An aspartate near the start of a helix on the target, a ParE toxin from an unclassified Butyrivibrio, sits where both chains of an antibody Fv meet it. Further along that helix, more acidic side chains border a hydrophobic patch. All structures and outcomes here are computed predictions, untested by experiment.

Target sequence: MNVFEVKATTQAEEQIREIAYHISVTLQAPDAAAAMLDDLDEAFETISKNPERQFLVEEEPWHSEGVRKIKVKNYLVYFWIDIEHAAVQVTGVCYAKRDQKKFLSKMDLH

Starting Fv, numbered sequentially along each chain: VH: EVQLVQSGAEVKKPGESLRISCKGSGYIRLSETITWVRQMPGKGLEWMGRILLLISAPNYSPSFQGHVTISADKSISTAYLQWSSLKASDTAMYYCARQNARLGFGLDYWGQGTLVTVSS VL: DIQMTQSPSSLSASVGDRVTITCRASQSVDDWLNWYQQKPGKAPKLLIYAADRLQSGVPSRFSGSGSGTDFTLTISSLQPEDFATYYCQQTFQDNPRTFGQGTKVEIK

The two are predicted to dock like this:
């Protein structure tokens, strides 16, 4: 069983915190924020074990760079597989209905 | 294995400040939420409030709002409960516990408790 | 606030007895009802969540039932280690998540 360490860029970590803060504090829905974070926790476990089963992003240059995505209800998680370090680098987390091409264009890979 | 380790027993005088801690060990989830529960001597359990560690966002029971502060330092997996000015009526056992959304928001792991005694 | 009232406040029972504890909410909490066991000098332990779901590691002699306002915790055959205080808790409201006042189960 190959288990990859799941890491997140500083940008992705901040995106997760911003989403959680918005749901919990701005929308005053702390249970919904906790449920969303729990869904992310499960998705991270999934990509830790089977990262290669997730679809590559279709848009270039991200497709060629090996960027993959996993849908988590209303959110997309972007990542790539660092084979050398047995790690998965999560690079972005965003609301799925957001303009994805614009999001990808500003996404840090490291 | 999840463990919650609380700071040791405290003996204080009215008017003193106090901060007690609850440190988690093992894997820390993004969803990690720590609940504080008071149990006065010989009495039942009282839900005080909780905090979502990722964003340090507390929620308080109306009965405790303004009387305590719940805070966290995610970098060391620690939640805090603090008083700016203790009263004799704050004498109680204080537990921290992990809330689990998938278990009906049940408290599935508990700290060992911190006994706080406030007397003149 | 949703008030949770347990019955009885205490009971005496013998090993092997079937024990039934009830919990009544002041308004519907659907199935958002948990049960905890607390032994003297120890932290509480989650037994039942979502009214009728048994927590991992809890013996099968414990069971929960009910929905809405009326809930029951049953111990089918009381064991020596089951002498404790039992609490229900509603989690229907986000704030506060009220506990019942407790039911003490004592040896007869």
């Amino acid at each position: 069983m190959n288990v990859f360490e799941v890491k997140a860029t500083t940008q992705a970590e901040e995106q997760i915190r911003e989403i959680a803060y918005h749901i919990s504090v701005t929308l005053q829905a702390p249970d919904a924020a906790a449920a969303m974070l729990d869904d992310l926790d499960e998705a991270f476990e999934t990509i830790s074990k089977n990262p290669e089963r997730q679809f590559l992003v279709e848009e270039e240059p991200w497709h060629s760079e090996g960027v993959r995505k996993i849908k988590v209800k209303n959110y997309l998680v972007y990542f790539w597989i660092d084979i050398e370090h047995a790690a998965v680098q999560v690079t972005g987390v965003c609301y799925a209905k957001r303009d994805q091409k614009k999001f990808l264009s500003k996404m840090d890979l490291h | 294995e999840v463990q919650l380790v609380q700071s040791g027993a405290e003996v204080k005088k009215p008017g003193e400040s106090l901060r007690i801690s609850c440190k988690g060990s093992g894997y820390i989830r993004l969803s990690e939420t720590i609940t504080w529960v008071r149990q006065m001597p010989g009495k039942g359990l009282e839900w005080m409030g909780r905090i979502l560690l990722l964003i340090s966002a507390p929620n308080y029971s109306p009965s405790f709002q303004g009387h305590v502060t719940i805070s966290a330092d995610k970098s060391i997996s620690t939640a805090y409960l603090q008083w700016s000015s203790l009263k004799a009526s704050d004498t109680a056992m204080y537990y921290c516990a992990r809330q689990n959304a998938r278990l009906g928001f049940g408290l599935d792991y508990w700290g060992q408790g911190t006994l706080v005694t406030v007397s003149s | 606030d949703i008030q949770m009232t347990q019955s009885p406040s205490s009971l005496s029972a013998s090993v092997g007895d079937r024990v039934t504890i009830t919990c009544r909410a002041s308004q519907s909490v659907d199935d958002w009802l948990n049960w905890y066991q607390q032994k003297p000098g120890k932290a509480p332990k989650l037994l039942i969540y979502a009214a009728d779901r048994l927590q991992s590691g809890v013996p099968s002699r414990f069971s929960g039932s009910g929905s809405g306002t009326d809930f029951t915790l049953t111990i089918s055959s009381l064991q020596p280690e089951d002498f404790a205080t039992y609490y229900c808790q509603q989690t229907f409201q986000d704030n506060p998540r009220t506990f019942g006042q407790g039911t003490k189960v004592e040896i007869k």

The starting Fv is the initial working design. The first variant makes heavy-chain L30->Y and R102->F. The leucine lies against target L37, L40, D41 and F44, and the arginine forms salt bridges with target D38, D39 and E42. Should the binder carry both substitutions, its predicted affinity falls sharply. The tyrosine reaches only F44, and the phenylalanine touches D38 and E42 without pairing with their charges. Either loss could be responsible.

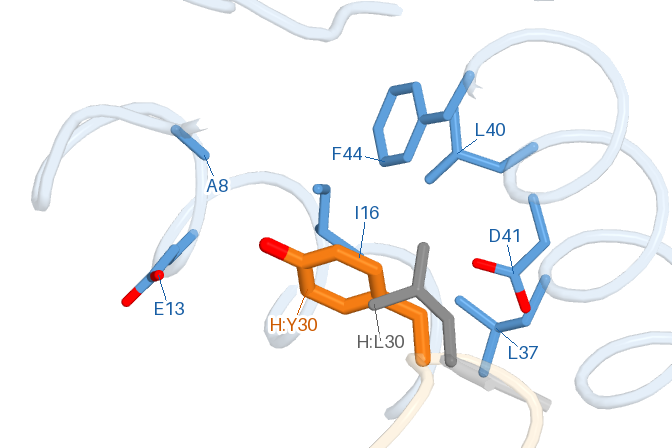
Heavy-chain L30->Y, with the old side chain gray, the new one orange and target residues, including L37, L40, D41 and F44, blue. These views use one predicted model apiece and draw its polar contacts as dashes; only those that persist from model to model count as bonds in the text.

Heavy-chain R29->N and L30->G replace neighbors in CDR-H1: an arginine paired with target D38 and D41, and the leucine on the hydrophobic patch. The calculations indicate that this strongly disfavors complex formation. No reliable binding pose emerges, perhaps because charge pairing and nonpolar packing are removed together.

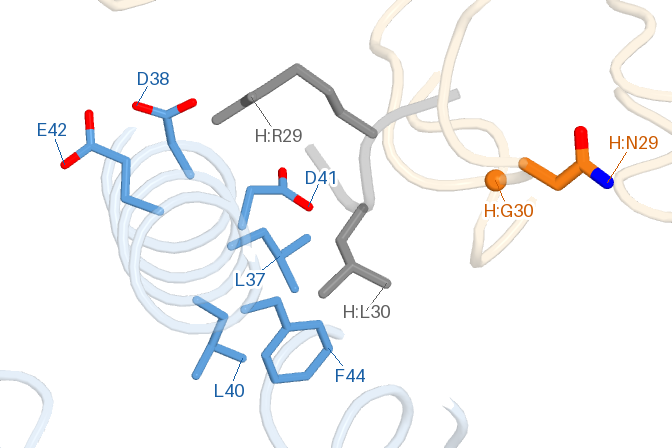
Heavy-chain R29->N and L30->G, overlaid on the earlier pose beside target L37, D38, D41 and F44.

Heavy-chain Y27->E and R29->S change a tyrosine that grazes target D41 and the same arginine. This sequence is predicted to bind far more loosely, and it cannot be placed with confidence. Adding a negative charge while removing a positive one plausibly suits the acidic helix poorly.

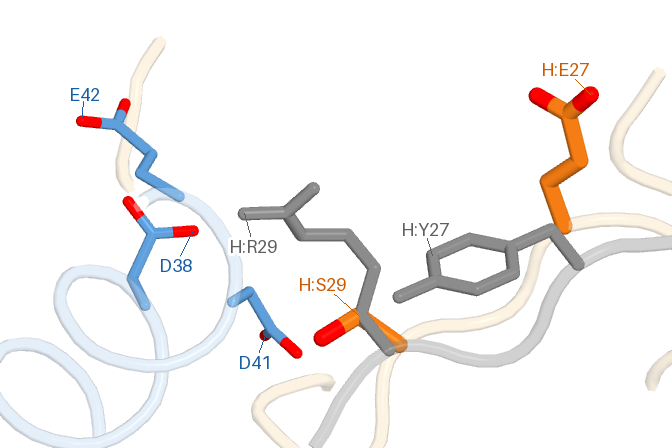
Heavy-chain Y27->E and R29->S, overlaid on the earlier pose beside target D38, D41 and E42.

Next come heavy-chain S31->R and L52->Y with light-chain D94->W. The serine hydrogen-bonds to target D41 and touches L37 and D38, the leucine meets target L37, and the aspartate lies against target D31. The predicted effect on binding: strongly unfavorable. The pose is unresolved. All three side chains grow, so crowding is a possible cause.

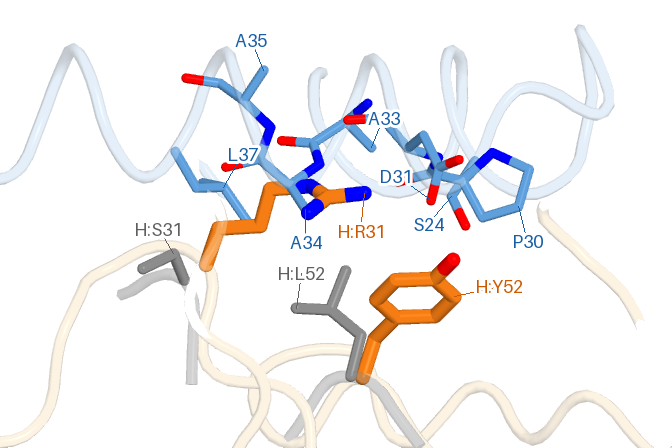
Heavy-chain S31->R and L52->Y, overlaid on the earlier pose near target A33, A34 and L37.

Heavy-chain F105->Y and light-chain D94->Y alter two residues touching target D31, the second with a like charge. When introduced into this binder, they improve predicted binding. Both tyrosines rest on D31, and the light-chain one also reaches target P30, which heavy-chain R50 no longer packs against. Reduced repulsion or added packing may help, though neither substitution is tested alone. Both enter the working design.

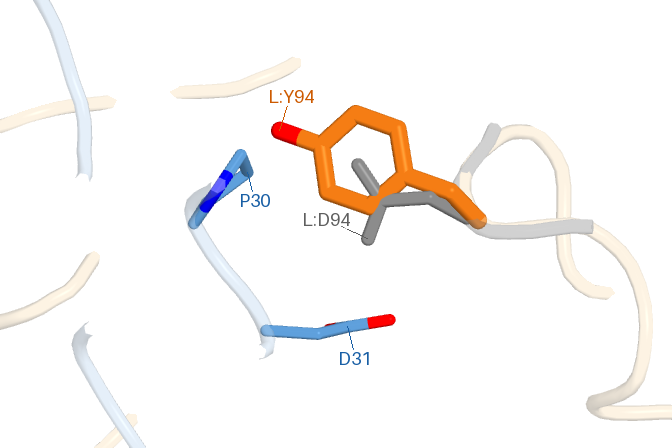
Light-chain D94->Y beside target P30 and D31.

Heavy-chain R29->G accompanies light-chain R53->N and Y94->D. The heavy-chain arginine currently pairs with target D38, D41 and E42, the light-chain arginine has no lasting contact, and the tyrosine covers target P30 and D31. In this variant, the binder's modelled hold is much weaker. The glycine only brushes D41 and the restored aspartate sits near D31, while heavy-chain Y27 gains a hydrogen bond to target D41. The missing salt bridges are a likely cost.

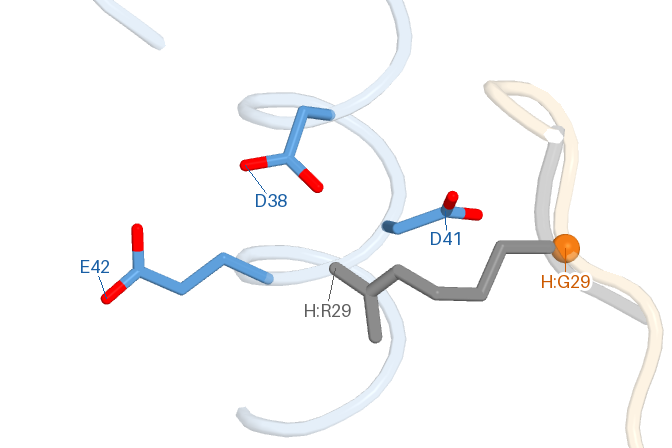
Heavy-chain R29->G beside target D38, D41 and E42.

Heavy-chain A57->V accompanies light-chain Y94->D and R97->K. The alanine scarcely reaches target S24 and V25, the tyrosine covers target P30 and D31, and the arginine pairs with D31. Should the binder carry these three, its predicted affinity rises sharply. The valine settles against target Y21 and V25, and the lysine keeps the salt bridge. Despite its charge, the aspartate fits against target A29, P30 and D31 and hydrogen-bonds to the D31 backbone. Heavy-chain Y105 also bonds to that backbone, and heavy-chain R50 regains target P30. Fuller nonpolar packing and a closer fit at the helix start may share the credit. This becomes the working design.

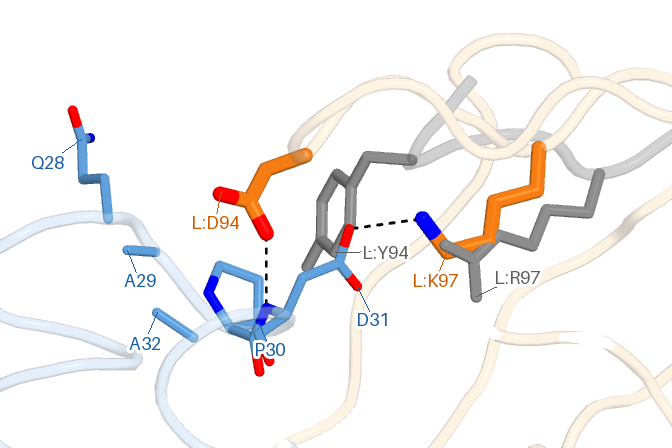
Light-chain Y94->D and R97->K beside target Q28 through A32.

Heavy-chain R50->H, I55->Q and R102->K change residues that respectively meet target P30 and D31, target R17, A20 and Y21, and target D38 and E42. The calculations indicate that the set strongly disfavors complex formation. The histidine loses the D31 salt bridge. The glutamine bonds to the R17 backbone, but heavy-chain V57 leaves target Y21. The lysine pairs with target D38 and D39 while approaching the positive target K73. Poorer charge matching may explain part of the drop.

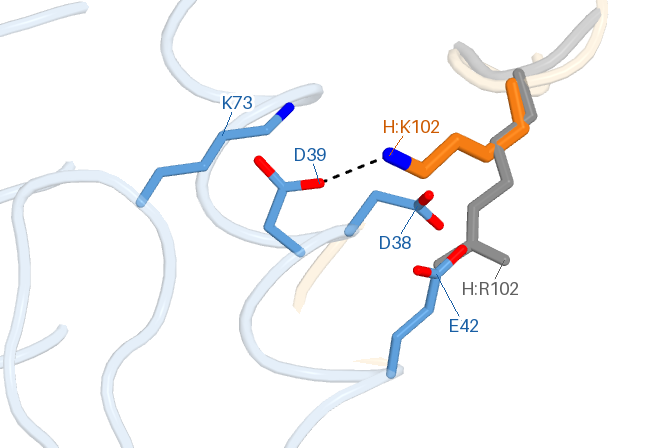
Heavy-chain R102->K beside target D38, D39, E42 and K73.

Heavy-chain L30->S, R50->Y and R102->G replace the leucine on the hydrophobic patch and the arginines paired with target D31, D38 and E42. The resulting sequence is expected to bind far more loosely. The serine makes no stable contact, the glycine skims D38, and heavy-chain S31 and L52 lose packing. The tyrosine hydrogen-bonds to target P30 and D31, and heavy-chain A101 to target D38, but these gains apparently cannot offset the lost packing and salt bridges.

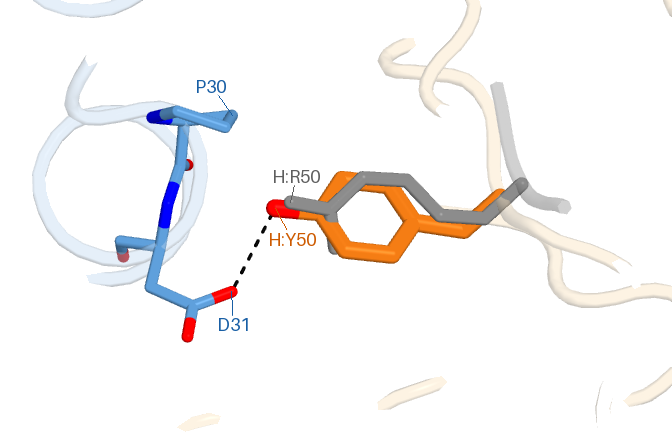
Heavy-chain R50->Y beside target P30 and D31.

Heavy-chain L30->S and L52->F exchange two leucines that share target L37. The computed effect on binding: strongly unfavorable. The phenylalanine keeps L37, but the serine disengages and the pose shifts. Heavy-chain S31 and L54 lose contacts, while heavy-chain K74 finds target E13. This suggests that the CDR-H1 leucine helps hold the Fv in register.

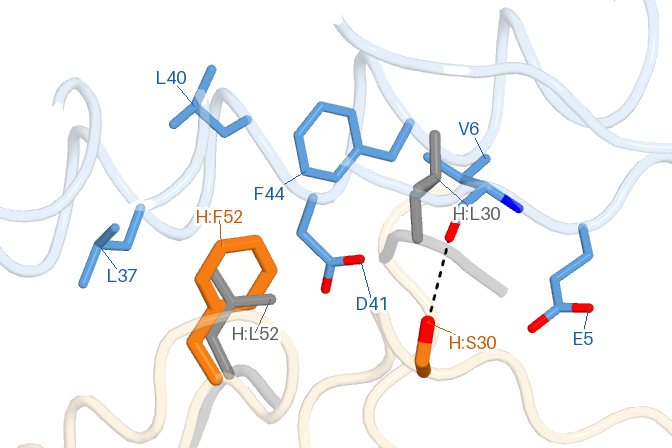
Heavy-chain L30->S and L52->F near target L37, L40, D41 and F44, with the old binder overlaid on the new pose.

Heavy-chain I55->L and light-chain K97->I alter the isoleucine on target R17, A20 and Y21 and the lysine paired with target D31. When introduced together, they greatly impair predicted binding. The leucine keeps the same partners, but the new isoleucine has none that persist. Heavy-chain V57 and N59 and light-chain D94 each lose packing. The lost salt bridge is the likelier cause, though altered branching at heavy-chain position 55 may matter too.

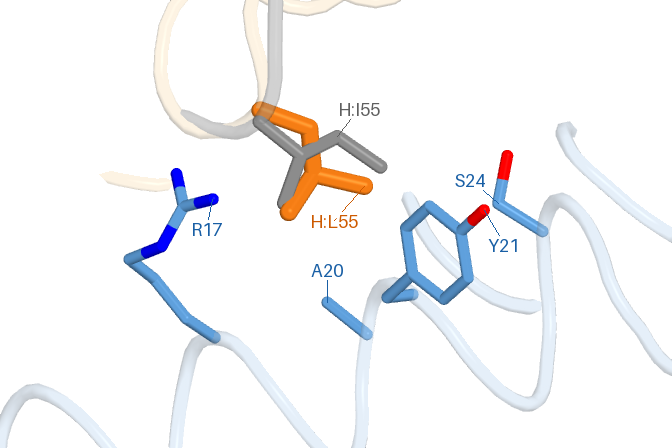
Heavy-chain I55->L beside target R17, A20, Y21 and S24.

Heavy-chain S31->A and V57->I come with light-chain D94->N. The serine hydrogen-bonds to target D41, the valine touches target Y21 and V25, and the aspartate lies along target A29 to D31. In this variant, the binder's predicted hold is about unchanged. The alanine loses the side-chain hydrogen bond but keeps the backbone one, the isoleucine retains both partners, and the asparagine bonds to D31 without repulsion. These similar shapes seem tolerated, although small gains and losses could cancel. The working design stays as it is.

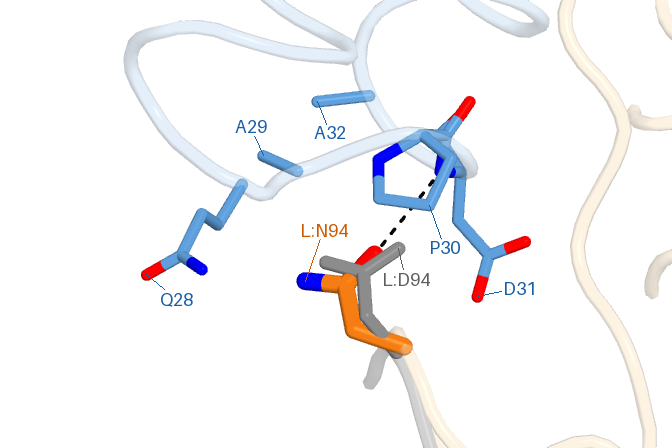
Light-chain D94->N beside target Q28 through A32.

Heavy-chain L30->R, L52->M and I55->L change two leucines on target L37 and the isoleucine on target R17, A20 and Y21. Should the binder carry them, its computed affinity falls steeply. The arginine leaves the patch for target E13, and the methionine moves to target A33 and A34. The new leucine keeps the isoleucine's partners, but heavy-chain V57 loses target Y21 and V25. A new salt bridge seems a poor trade for this much nonpolar packing.

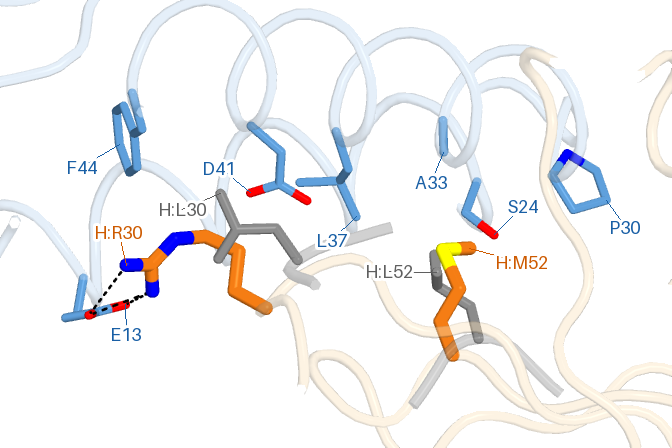
Heavy-chain L30->R and L52->M near target E13, A33, L37 and F44.

Heavy-chain L30->E, N59->Y and Y105->D replace residues on the hydrophobic patch, target P30 and target D31, respectively. The calculations indicate that they strongly disfavor complex formation. The glutamate finds no steady partner, the aspartate brings like charge to D31, and heavy-chain R102 loses its bridge to target D38. Hydrogen bonds form from the new tyrosine to target S24 and from heavy-chain Q99 to target D31, but lost packing and added negative charge probably outweigh them.

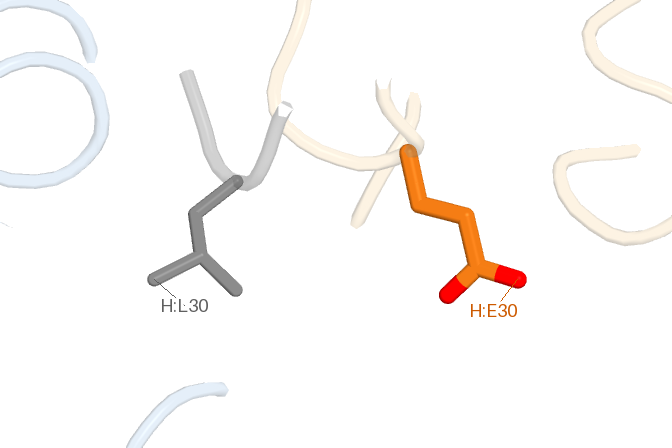
Heavy-chain L30->E, with the old binder overlaid on the new pose and no target residue near enough to draw.

Heavy-chain I55->P and N59->D change CDR-H2 residues resting on target R17, A20 and Y21 and on target P30. This sequence is predicted to bind more loosely. The proline loses R17, and the aspartate hardly reaches P30. Heavy-chain L52 and L54 both leave target L37, the former for target A33. Proline may reshape the loop, and the aspartate may be unwelcome near target D31.

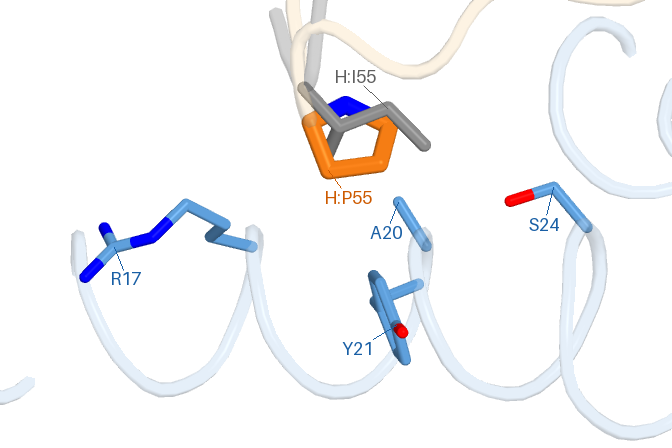
Heavy-chain I55->P beside target R17, A20, Y21 and S24.

Heavy-chain L30->F and light-chain Q93->Y replace the leucine on the patch and a glutamine that grazes target D31. The predicted effect on binding: unfavorable. The tyrosine remains peripheral. The phenylalanine stays on the patch, trading target L40 for I16, while heavy-chain R29 moves onto target F44 and loses its bridge to target D38. The ring seems chemically suitable but may displace its neighbor.

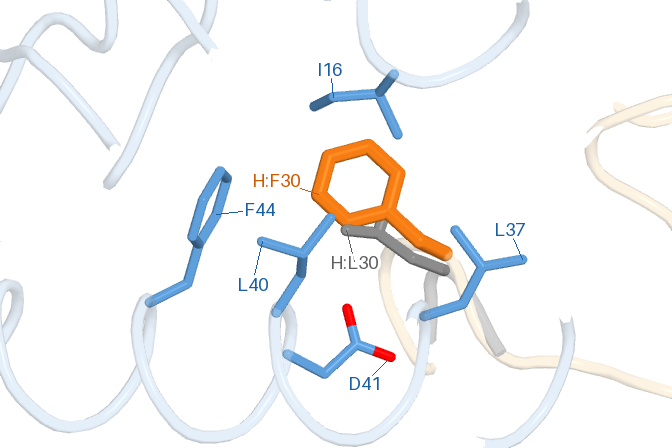
Heavy-chain L30->F beside target I16, L37, L40, D41 and F44.

Heavy-chain R102->I and light-chain D94->G replace the arginine paired with target D38 and E42 and the aspartate along target A29 to D31. When introduced into this binder, they impair predicted binding. The isoleucine only brushes D38, and the glycine makes just a backbone hydrogen bond to D31. Heavy-chain Y105 loses target D31, and heavy-chain R50 loses target P30. Both ends of the interface appear to loosen.

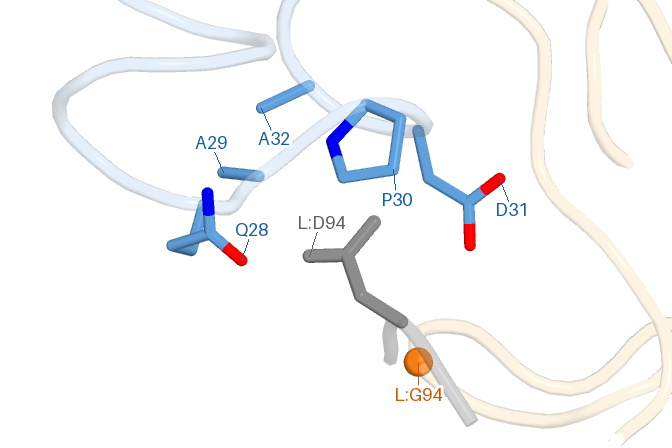
Light-chain D94->G beside target Q28 through A32.

The best design overall carries heavy-chain A57->V and F105->Y and light-chain R97->K, with light-chain position 94 back at its original aspartate. It is predicted to bind far better than the starting Fv, through a confidently modelled interface.

Final sequence: VH: EVQLVQSGAEVKKPGESLRISCKGSGYIRLSETITWVRQMPGKGLEWMGRILLLISVPNYSPSFQGHVTISADKSISTAYLQWSSLKASDTAMYYCARQNARLGYGLDYWGQGTLVTVSS VL: DIQMTQSPSSLSASVGDRVTITCRASQSVDDWLNWYQQKPGKAPKLLIYAADRLQSGVPSRFSGSGSGTDFTLTISSLQPEDFATYYCQQTFQDNPKTFGQGTKVEIK

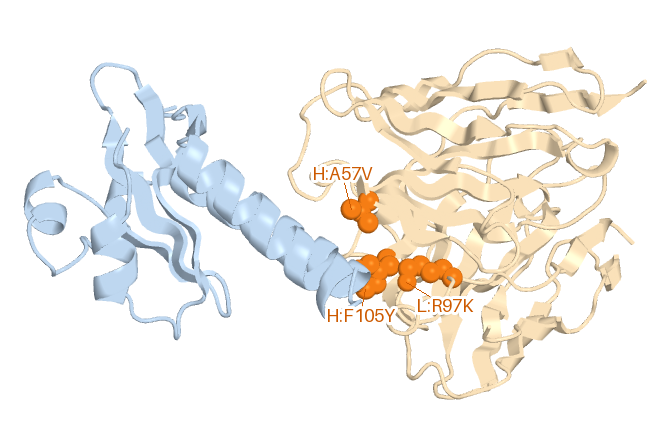
The whole final complex, with the target pale blue, the binder pale orange and side chains that differ from the start as orange spheres.

Because every variant changes several residues, preferences at single positions are inferences. The predictions favor a binder that covers the target's hydrophobic patch and meets the surrounding acids with positive charge. Leucine at heavy-chain position 30 suits target L37, L40 and F44, supported by heavy-chain L52 and L54 and a small residue, serine or alanine, at heavy-chain position 31. Heavy-chain R29 and R102 serve the acidic stretch of target D38, D41 and E42. Branched nonpolar side chains, heavy-chain I55 and valine or isoleucine at heavy-chain position 57, cover the surface around target Y21 and V25.

Around target D31, the predictions favor heavy-chain R50 and a positive residue at light-chain position 97, with heavy-chain Y105 and aspartate or asparagine at light-chain position 94 bonding to the target backbone. They disfavor designs that give up salt bridges, add further acids facing the acidic helix, put proline at heavy-chain position 55, or replace heavy-chain L30 with a tiny, polar, charged or aromatic residue, even when new hydrogen bonds appear elsewhere.